# Side-chain replacements in a minibinder against a Fibrobacterota protein

Our target was the gamma-butyrobetaine hydroxylase-like N-terminal domain-containing protein from Fibrobacterota.

Target sequence: MLQPKKFFRTPDGKLGVEWNDGTRGACSIRDLRCACPCALCVDEHTGVKTLDDSTVSNDIKLVKVQSVGRYAATLSFSDGHSSGIYPYDKLKDLTDLG

Starting minibinder: QEELDRLPVGSPKEDARSIMDLMAKARAEGLMRRMRKRFLELARKHDRDVGKPAVFDVFDRFIDDPKLSADETLREAERILDQ

Here is the predicted structure of the unmutated complex.
Amino acid sequence: MLQPKKFFRTPDGKLGVEWNDGTRGACSIRDLRCACPCALCVDEHTGVKTLDDSTVSNDIKLVKVQSVGRYAATLSFSDGHSSGIYPYDKLKDLTDLG
Amino acid sequence: QEELDRLPVGSPKEDARSIMDLMAKARAEGLMRRMRKRFLELARKHDRDVGKPAVFDVFDRFIDDPKLSADETLREAERILDQ
Repeated sequence: MLQPKKFFRTPDGKLGVEWNDGTRGACSIRDLRCACPCALCVDEHTGVKTLDDSTVSNDIKLVKVQSVGRYAATLSFSDGHSSGIYPYDKLKDLTDLG
Repeated sequence: QEELDRLPVGSPKEDARSIMDLMAKARAEGLMRRMRKRFLELARKHDRDVGKPAVFDVFDRFIDDPKLSADETLREAERILDQ
């Protein structure tokens, strides 16, 4: 099962993940925020994104990363948004692109 | 590089505590209703991982019943996991 070993901040300010298979990926904080899967950002019935990316600051910061078992992480952002639960398969997809 | 969090190897009990802590925080913040589906998904992942559906039932009851204590719910989950 692919799981993170650690979360870290890259020198250029991205969220970095080292995975248990030894690979690493990274994703910008703004891209993470714009991909938030919570009920405020994605309609839970249709799966359609409702967040308008233009409302997310280019300077948004990641305040906290907290693992939830071996399954997901919660991310807290400088705009006060902290309701997103990011399953690790989603984090893998996001951090592979970046 | 700044380390932000390091994941332990993990155990079924530590995983259950992590889920329970998040649910308790969501209840305290009035977010349980908005996060219900996500919590059920986490509980299903935990059940798939450990194969103990009675633990899923304990999480499901906590999600739906605001009168249930978080500490007692976790202790019940831990007792089942010890079986």

Every structure and every effect on binding described here was predicted by computation, and none was measured.

## D to F at position 15

We began in the binder's first helix, where D15 lay against the target's G69, R70 and Y71, with a salt bridge to R70 and a hydrogen bond to Y71. With phenylalanine there, predicted binding was weaker. The model could not place this variant reliably, so the loss of those polar bonds was only a plausible explanation.

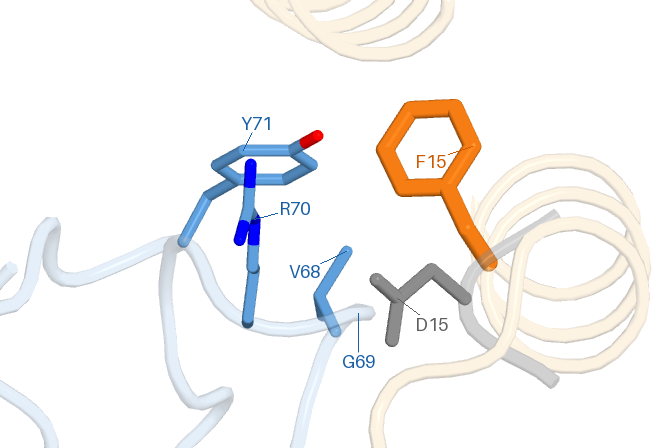
D to F at position 15, with the old side chain gray, the new one orange, and target V68, G69, R70 and Y71 blue. Dashes in these pictures mark polar contacts in a single prediction; a bond that most other predictions lack is treated as absent in the text.

## D to L at position 5 and R to P at position 34

On the binder's strand, D5 touched target F7 and paired with its backbone; in the second helix, R34 rested on target L40. This variant came out ahead in the prediction and became the incumbent, the design to build on and beat.

L5 kept the pairing and also reached target V65 and Q66, while P34 added target S83 and a backbone hydrogen bond with A39. Better nonpolar packing at either site could have been responsible.

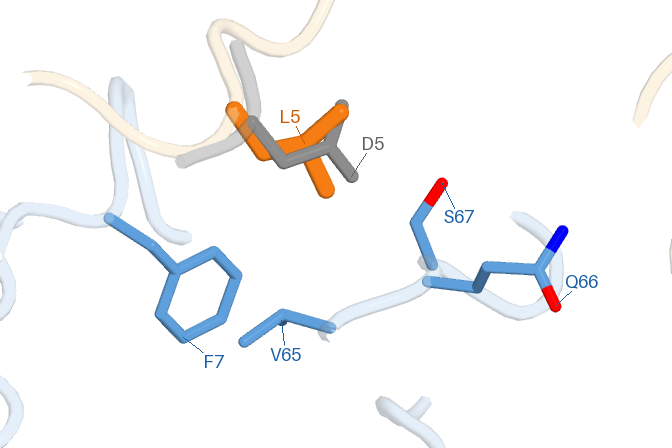
D to L at position 5, with target F7, V65, Q66 and S67.

## E to I at position 3

Nearby on the strand, E3 only grazed target K6, F7 and F8. Isoleucine left predicted binding about the same, so the incumbent stayed. I3 settled against target K6 while binder P34 lost target S83, perhaps an even trade.

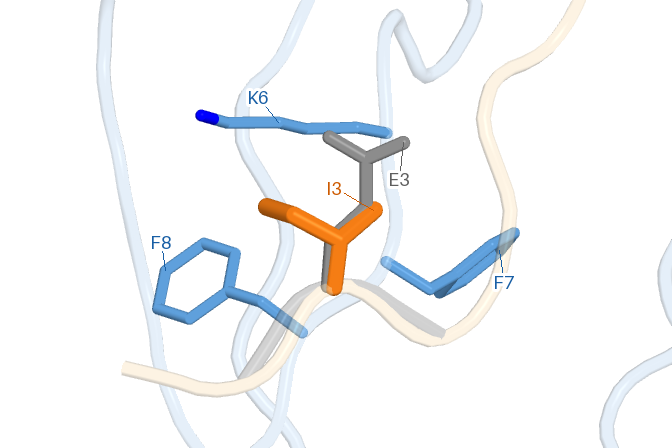
E to I at position 3, with target K6, F7 and F8.

## P to A at position 34

What about the proline by itself? Binder P34 touched target L40 and S83 and bonded to the backbone of A39. Alanine came out about level in the prediction and was not kept. It preserved the A39 bond and the L40 contact, and binder L31 took over S83, suggesting that the proline ring was dispensable.

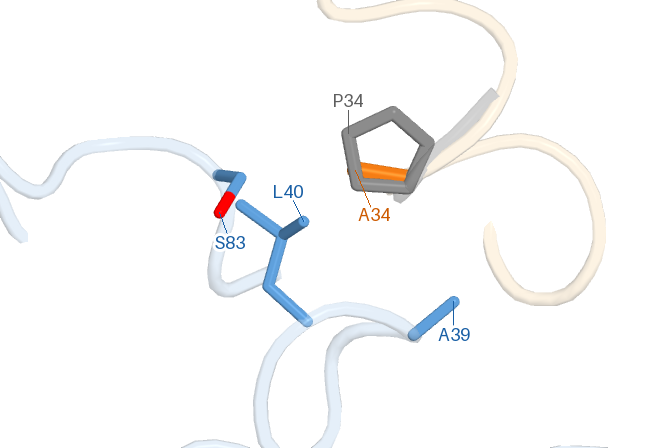
P to A at position 34, with target A39, L40 and S83.

## L to V at position 42

From the binder's second helix, L42 reached target V68, Y71 and I85. The valine variant was more likely to bind, by the model, and became the incumbent.

V42 itself retained only Y71, but binder R38 gained a hydrogen bond to the backbone of target P37, and binder E41 met target P87. The shorter side chain may have let the helix seat more comfortably.

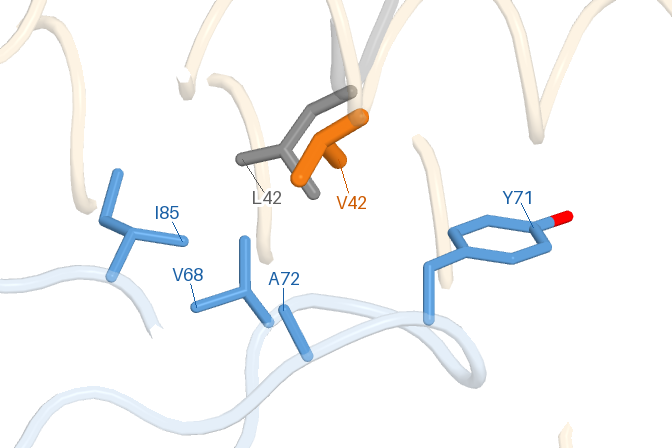
L to V at position 42, with target V68, Y71, A72 and I85.

## L to T at position 7 and P to E at position 12

The binder's loop residue L7 touched target P4, K5 and F7 and paired with the K5 backbone; P12, in the first helix, just brushed target R70. Predicted binding was essentially unchanged, and neither replacement was kept. T7 added hydrogen bonds to the backbones of target P4 and K5, while E12 stayed peripheral. Those bonds may only have repaid the cost of shedding water.

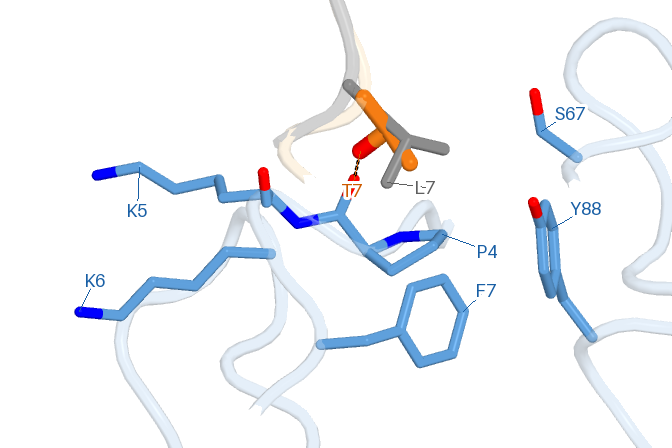
L to T at position 7, with target P4, K5, K6, F7, S67 and Y88.

## L to D at position 4 and L to K at position 22

Binder L4 paired with the backbone of target F7 and lay across F7, F8 and R9. In the first helix, L22 covered target V68, T74 and I85. The variant fell behind in the prediction.

The strand lost its pairing with target F7 and R9, D4 bonded to the V65 backbone instead, and K22 moved to target Q66. Charges probably suited these nonpolar sites poorly, though their effects could not be separated.

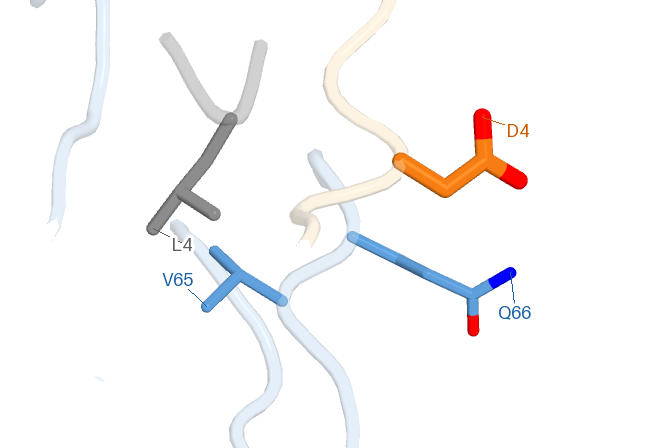
L to D at position 4, with the old binder overlaid on the new pose, beside target V65 and Q66.

## E to Y at position 41

In the binder's second helix, E41 touched target P87 and sat near the like charge of D89. Tyrosine made the design less likely to bind, by the model. Y41 still met P87 and removed the repulsion, but binder R38 lost its hold on target P37. The bulky ring may have shifted the helix.

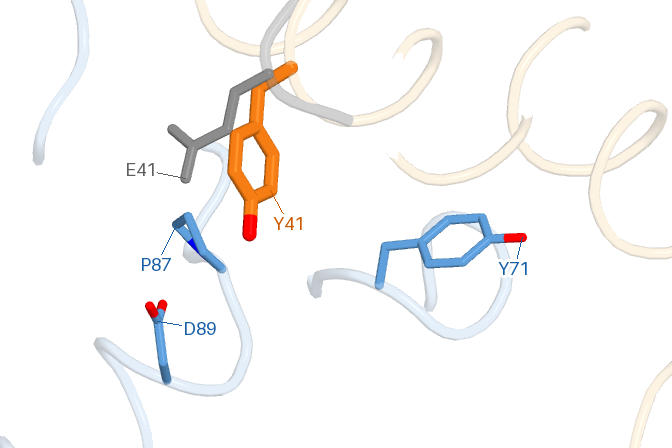
E to Y at position 41, with target Y71, P87 and D89.

## M to H at position 35

On the same helix, M35 leaned on target S83 and I85. Predicted binding weakened with histidine. H35 left I85 for target C38 and A39, and binder D15 lost its contact with target Y71. A polar ring seemed a poor substitute for a flexible, nonpolar chain beside I85.

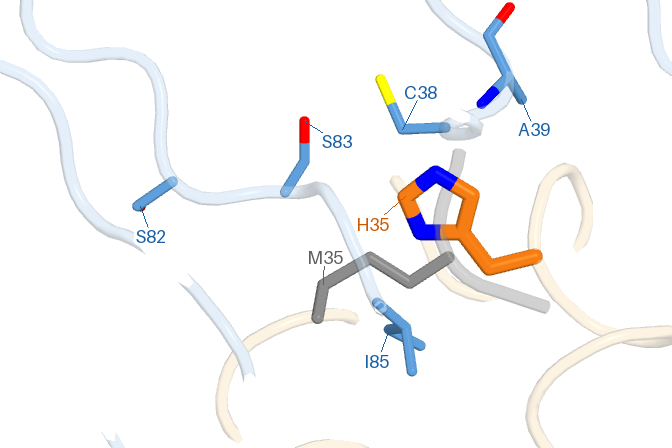
M to H at position 35, with target C38, A39, S82, S83 and I85.

## M to Q at position 35 and H to Y at position 46

Here that methionine, against target S83 and I85, was replaced along with H46, which met target Y71 from farther along the helix. The prediction put this variant far behind. With no trustworthy placement, there were no new contacts to read. A polar residue at 35 was again a suspect, but tyrosine could have contributed.

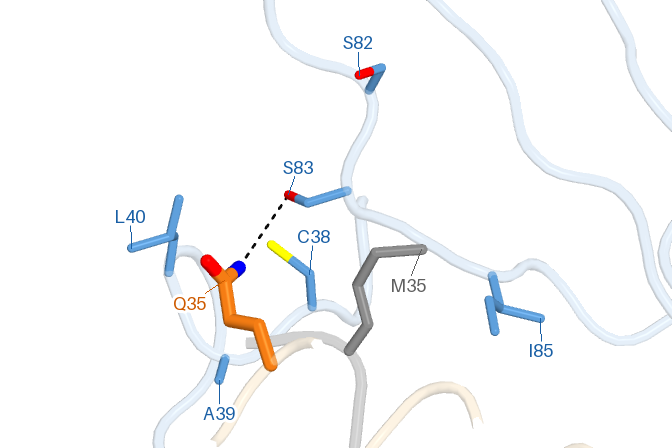
M to Q at position 35, with target C38, A39, L40, S82, S83 and I85.

## L to P at position 7

Back in the binder's loop, L7 still touched target P4, K5 and F7, with its backbone bond to K5. Proline gave stronger predicted binding and entered the incumbent.

P7 gave up the K5 bond but sat against target P4, F7 and S67, and binder S18 regained a hydrogen bond to the S67 backbone. Proline restricts the backbone, so it may have held the loop in a suitable shape.

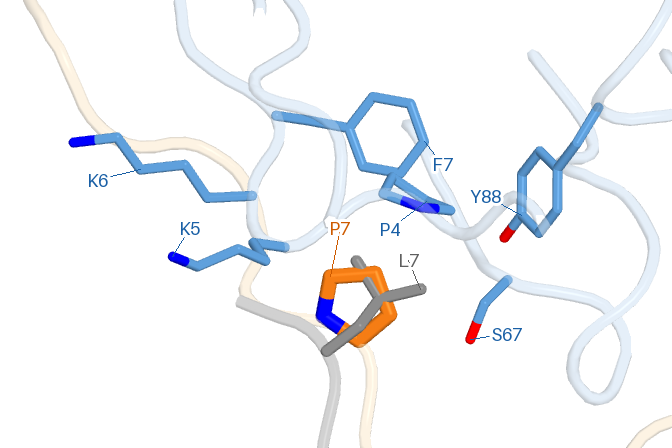
L to P at position 7, with target P4, K5, K6, F7, S67 and Y88.

## L to S at position 4

This time binder L4, lying across target F7, F8 and R9, was replaced alone. Predicted binding was far weaker. S4 scarcely reached F7, and binder E2 and L5 lost their backbone bonds to the target too. The leucine side chain apparently anchored the whole strand pairing.

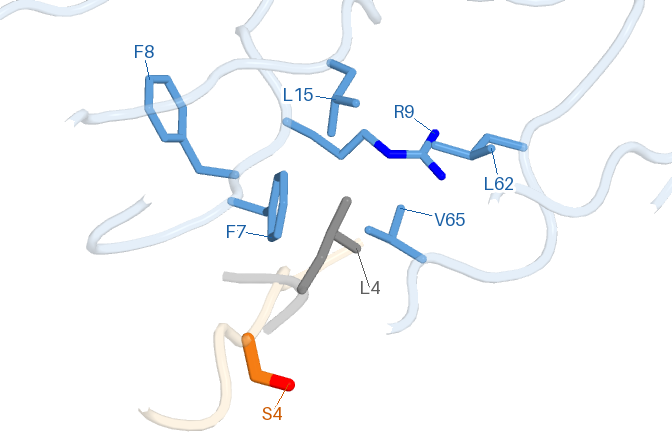
L to S at position 4, with target F7, F8, R9, L15, L62 and V65.

## P to H at position 7 and H to Y at position 46

Binder P7 contacted target P4, F7 and S67, and binder H46 contacted target Y71. The prediction was roughly a tie, and the incumbent stood.

H7 restored the backbone bond with target K5 and hydrogen-bonded to Y88, perhaps making up for lost rigidity. Y46 kept target Y71. Its tolerance here pointed toward Q35 as the trouble in the earlier pair, without proving it.

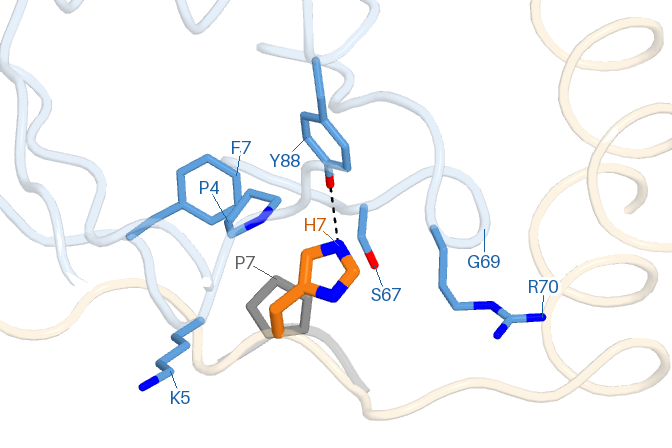
P to H at position 7, with target P4, K5, F7, S67, G69, R70 and Y88.

## H to R at position 46

Next, the binder's histidine ring against target Y71 gave way to a long, charged chain. By the model, this variant was much less likely to bind. R46 still touched Y71, but binder I19 lost that tyrosine, E41 lost target P87, and R38 lost its bond to target P37. Arginine may have unsettled both helices where a ring could fit.

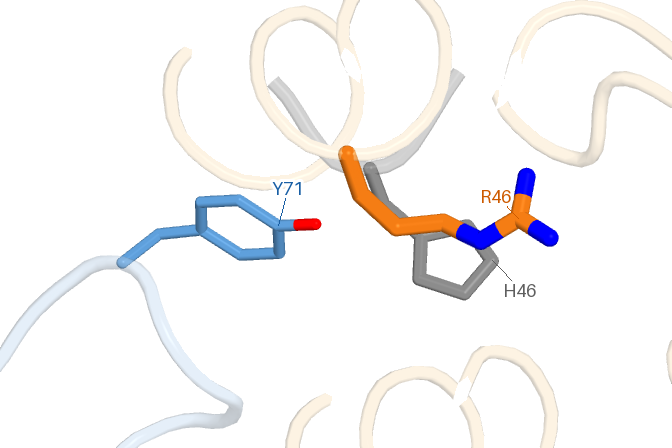
H to R at position 46, with target Y71.

## L to E at position 5 and P to N at position 7

Binder L5 covered target F7, V65 and Q66, while P7 met target P4, F7 and S67. Together the replacements came out behind in the prediction. E5 retained only its backbone pairing, and N7 left F7 while forming hydrogen bonds with target P4, K5 and S67. These apparently did not make up for the lost nonpolar packing.

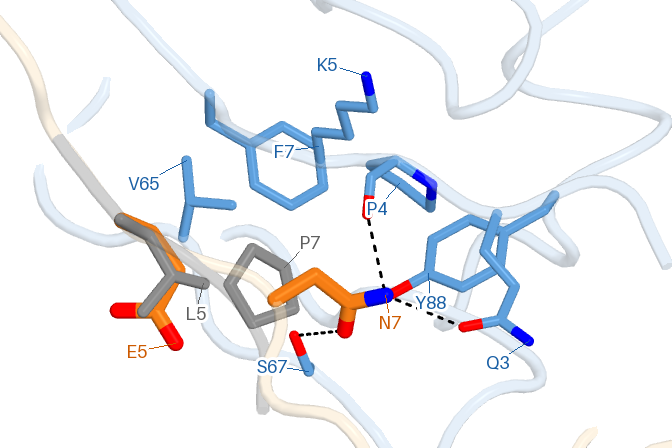
L to E at position 5 and P to N at position 7, with target Q3, P4, K5, F7, V65, S67 and Y88.

## E to P at position 3 and L to V at position 22

Binder E3 only skimmed the target's strand, whereas L22 sat on target V68, T74 and I85. Predicted binding was weaker for this pair. P3 stayed marginal, but its neighbor E2 lost its backbone bond and salt bridge with target R9. V22 touched target Q66 and V68, no longer reaching T74 or I85. A distorted strand, a shortened side chain or both could have been the cause.

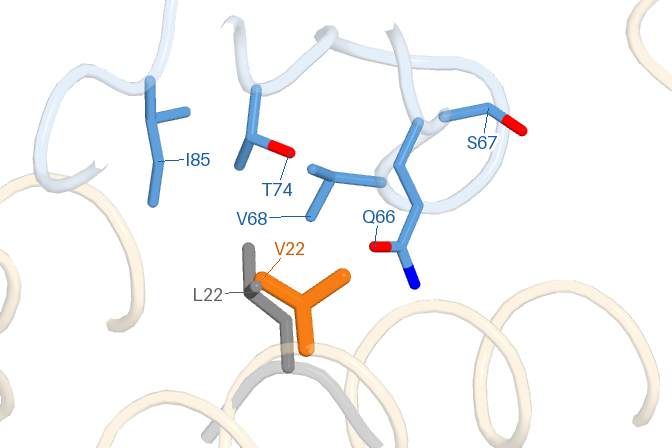
L to V at position 22, with target Q66, S67, V68, T74 and I85.

## E to S at position 3 and P to Q at position 34

The lightly engaged E3 was then replaced alongside binder P34, which met target A39, L40 and S83. This variant landed far behind in the prediction. S3 remained marginal, and Q34 kept the A39 bond and L40 contact, just as alanine had. The contacts did not explain so large a drop.

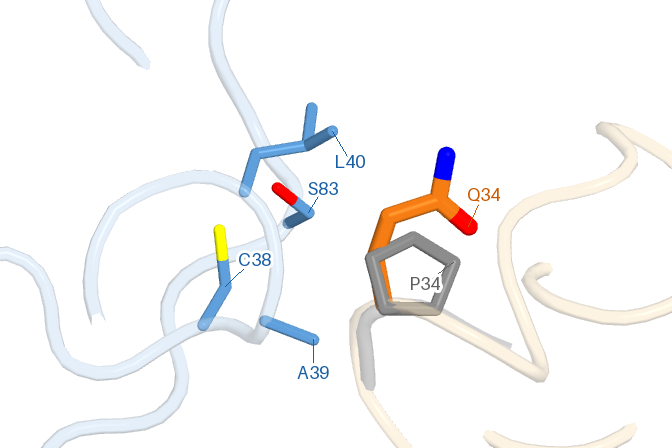
P to Q at position 34, with target C38, A39, L40 and S83.

## S to K at position 11 and D to N at position 15

The binder's loop residue S11 hardly reached target R70. D15 lay against target G69, R70 and Y71, with hydrogen bonds and its R70 salt bridge. The model found this variant about as likely to bind, and it was not kept.

K11 found no stable partner. N15 lost the salt bridge and the Y71 hydrogen bond but preserved the packing and the bond to the R70 backbone, suggesting that fit mattered more than charge.

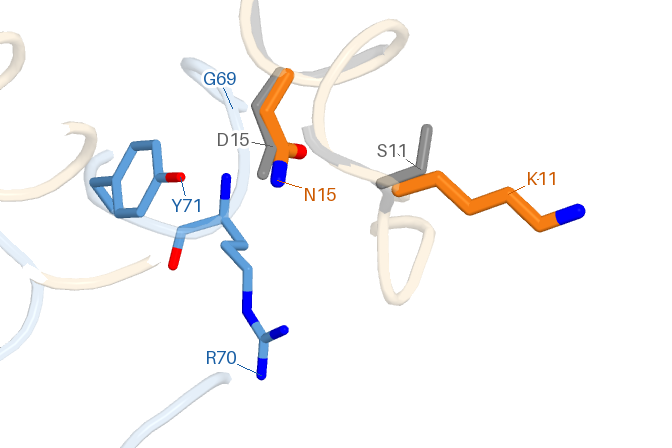
D to N at position 15 and S to K at position 11, with target G69, R70 and Y71.

## D to N at position 15 and R to G at position 38

The same replacement of D15, beside target G69, R70 and Y71, came with one in the second helix, where R38 touched target P37, I85 and P87 and bonded to the P37 backbone. Predicted binding was stronger, and both were kept.

N15 behaved as before, and G38 made almost no contact, yet binder V9, V42 and K45 gained target R70, V68 and P87, respectively. Removing the arginine may have let its neighbors settle closer, although glycine was never tested alone.

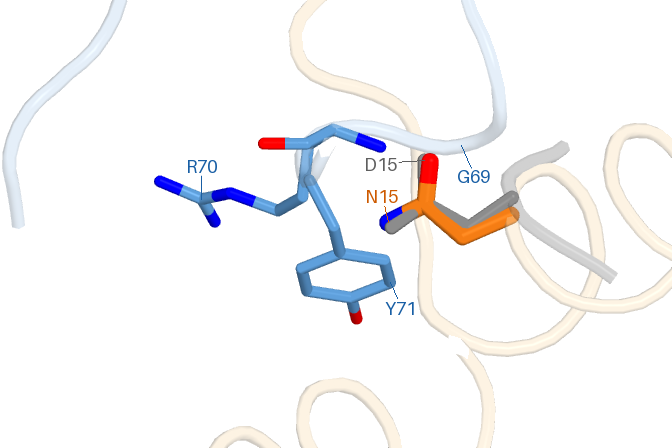
D to N at position 15, with target G69, R70 and Y71.

## The design with L5, P7, N15, P34, G38 and V42

That variant was the best overall, far ahead of the start in the prediction and with a confidently modelled interface.

Final sequence: QEELLRPPVGSPKENARSIMDLMAKARAEGLMRPMRKGFLEVARKHDRDVGKPAVFDVFDRFIDDPKLSADETLREAERILDQ

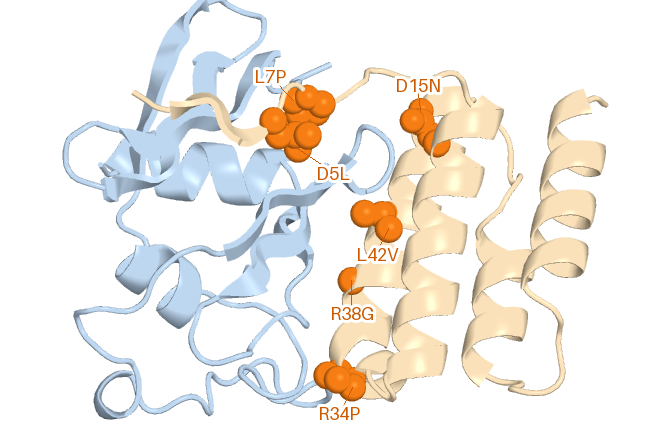
The final complex, with the target pale blue, the binder pale orange, and side chains that differ from the start as orange spheres.

So what did this target want? The predictions favored a binder strand paired with target F7 and R9, with leucines at positions 4 and 5 and proline in the loop at 7. Over the target's V68 and I85 surface, they favored nonpolar side chains of suitable reach: leucine at binder position 22, methionine at 35 and the smaller valine at 42. Around target R70 and Y71, they favored a compact polar residue at binder position 15 and a ring at 46. Proline or alanine served at 34, and glycine at 38 did well alongside N15.

The predictions disfavored polar residues at binder positions 4 and 35, the aromatic replacements at 15 and 41, and arginine at 46. Paired replacements also counselled caution with charge at 5, lysine or valine at 22, and glutamine at 34. Extra hydrogen bonds alone did not reliably strengthen predicted binding; the favored designs kept the strand paired and the nonpolar surface covered.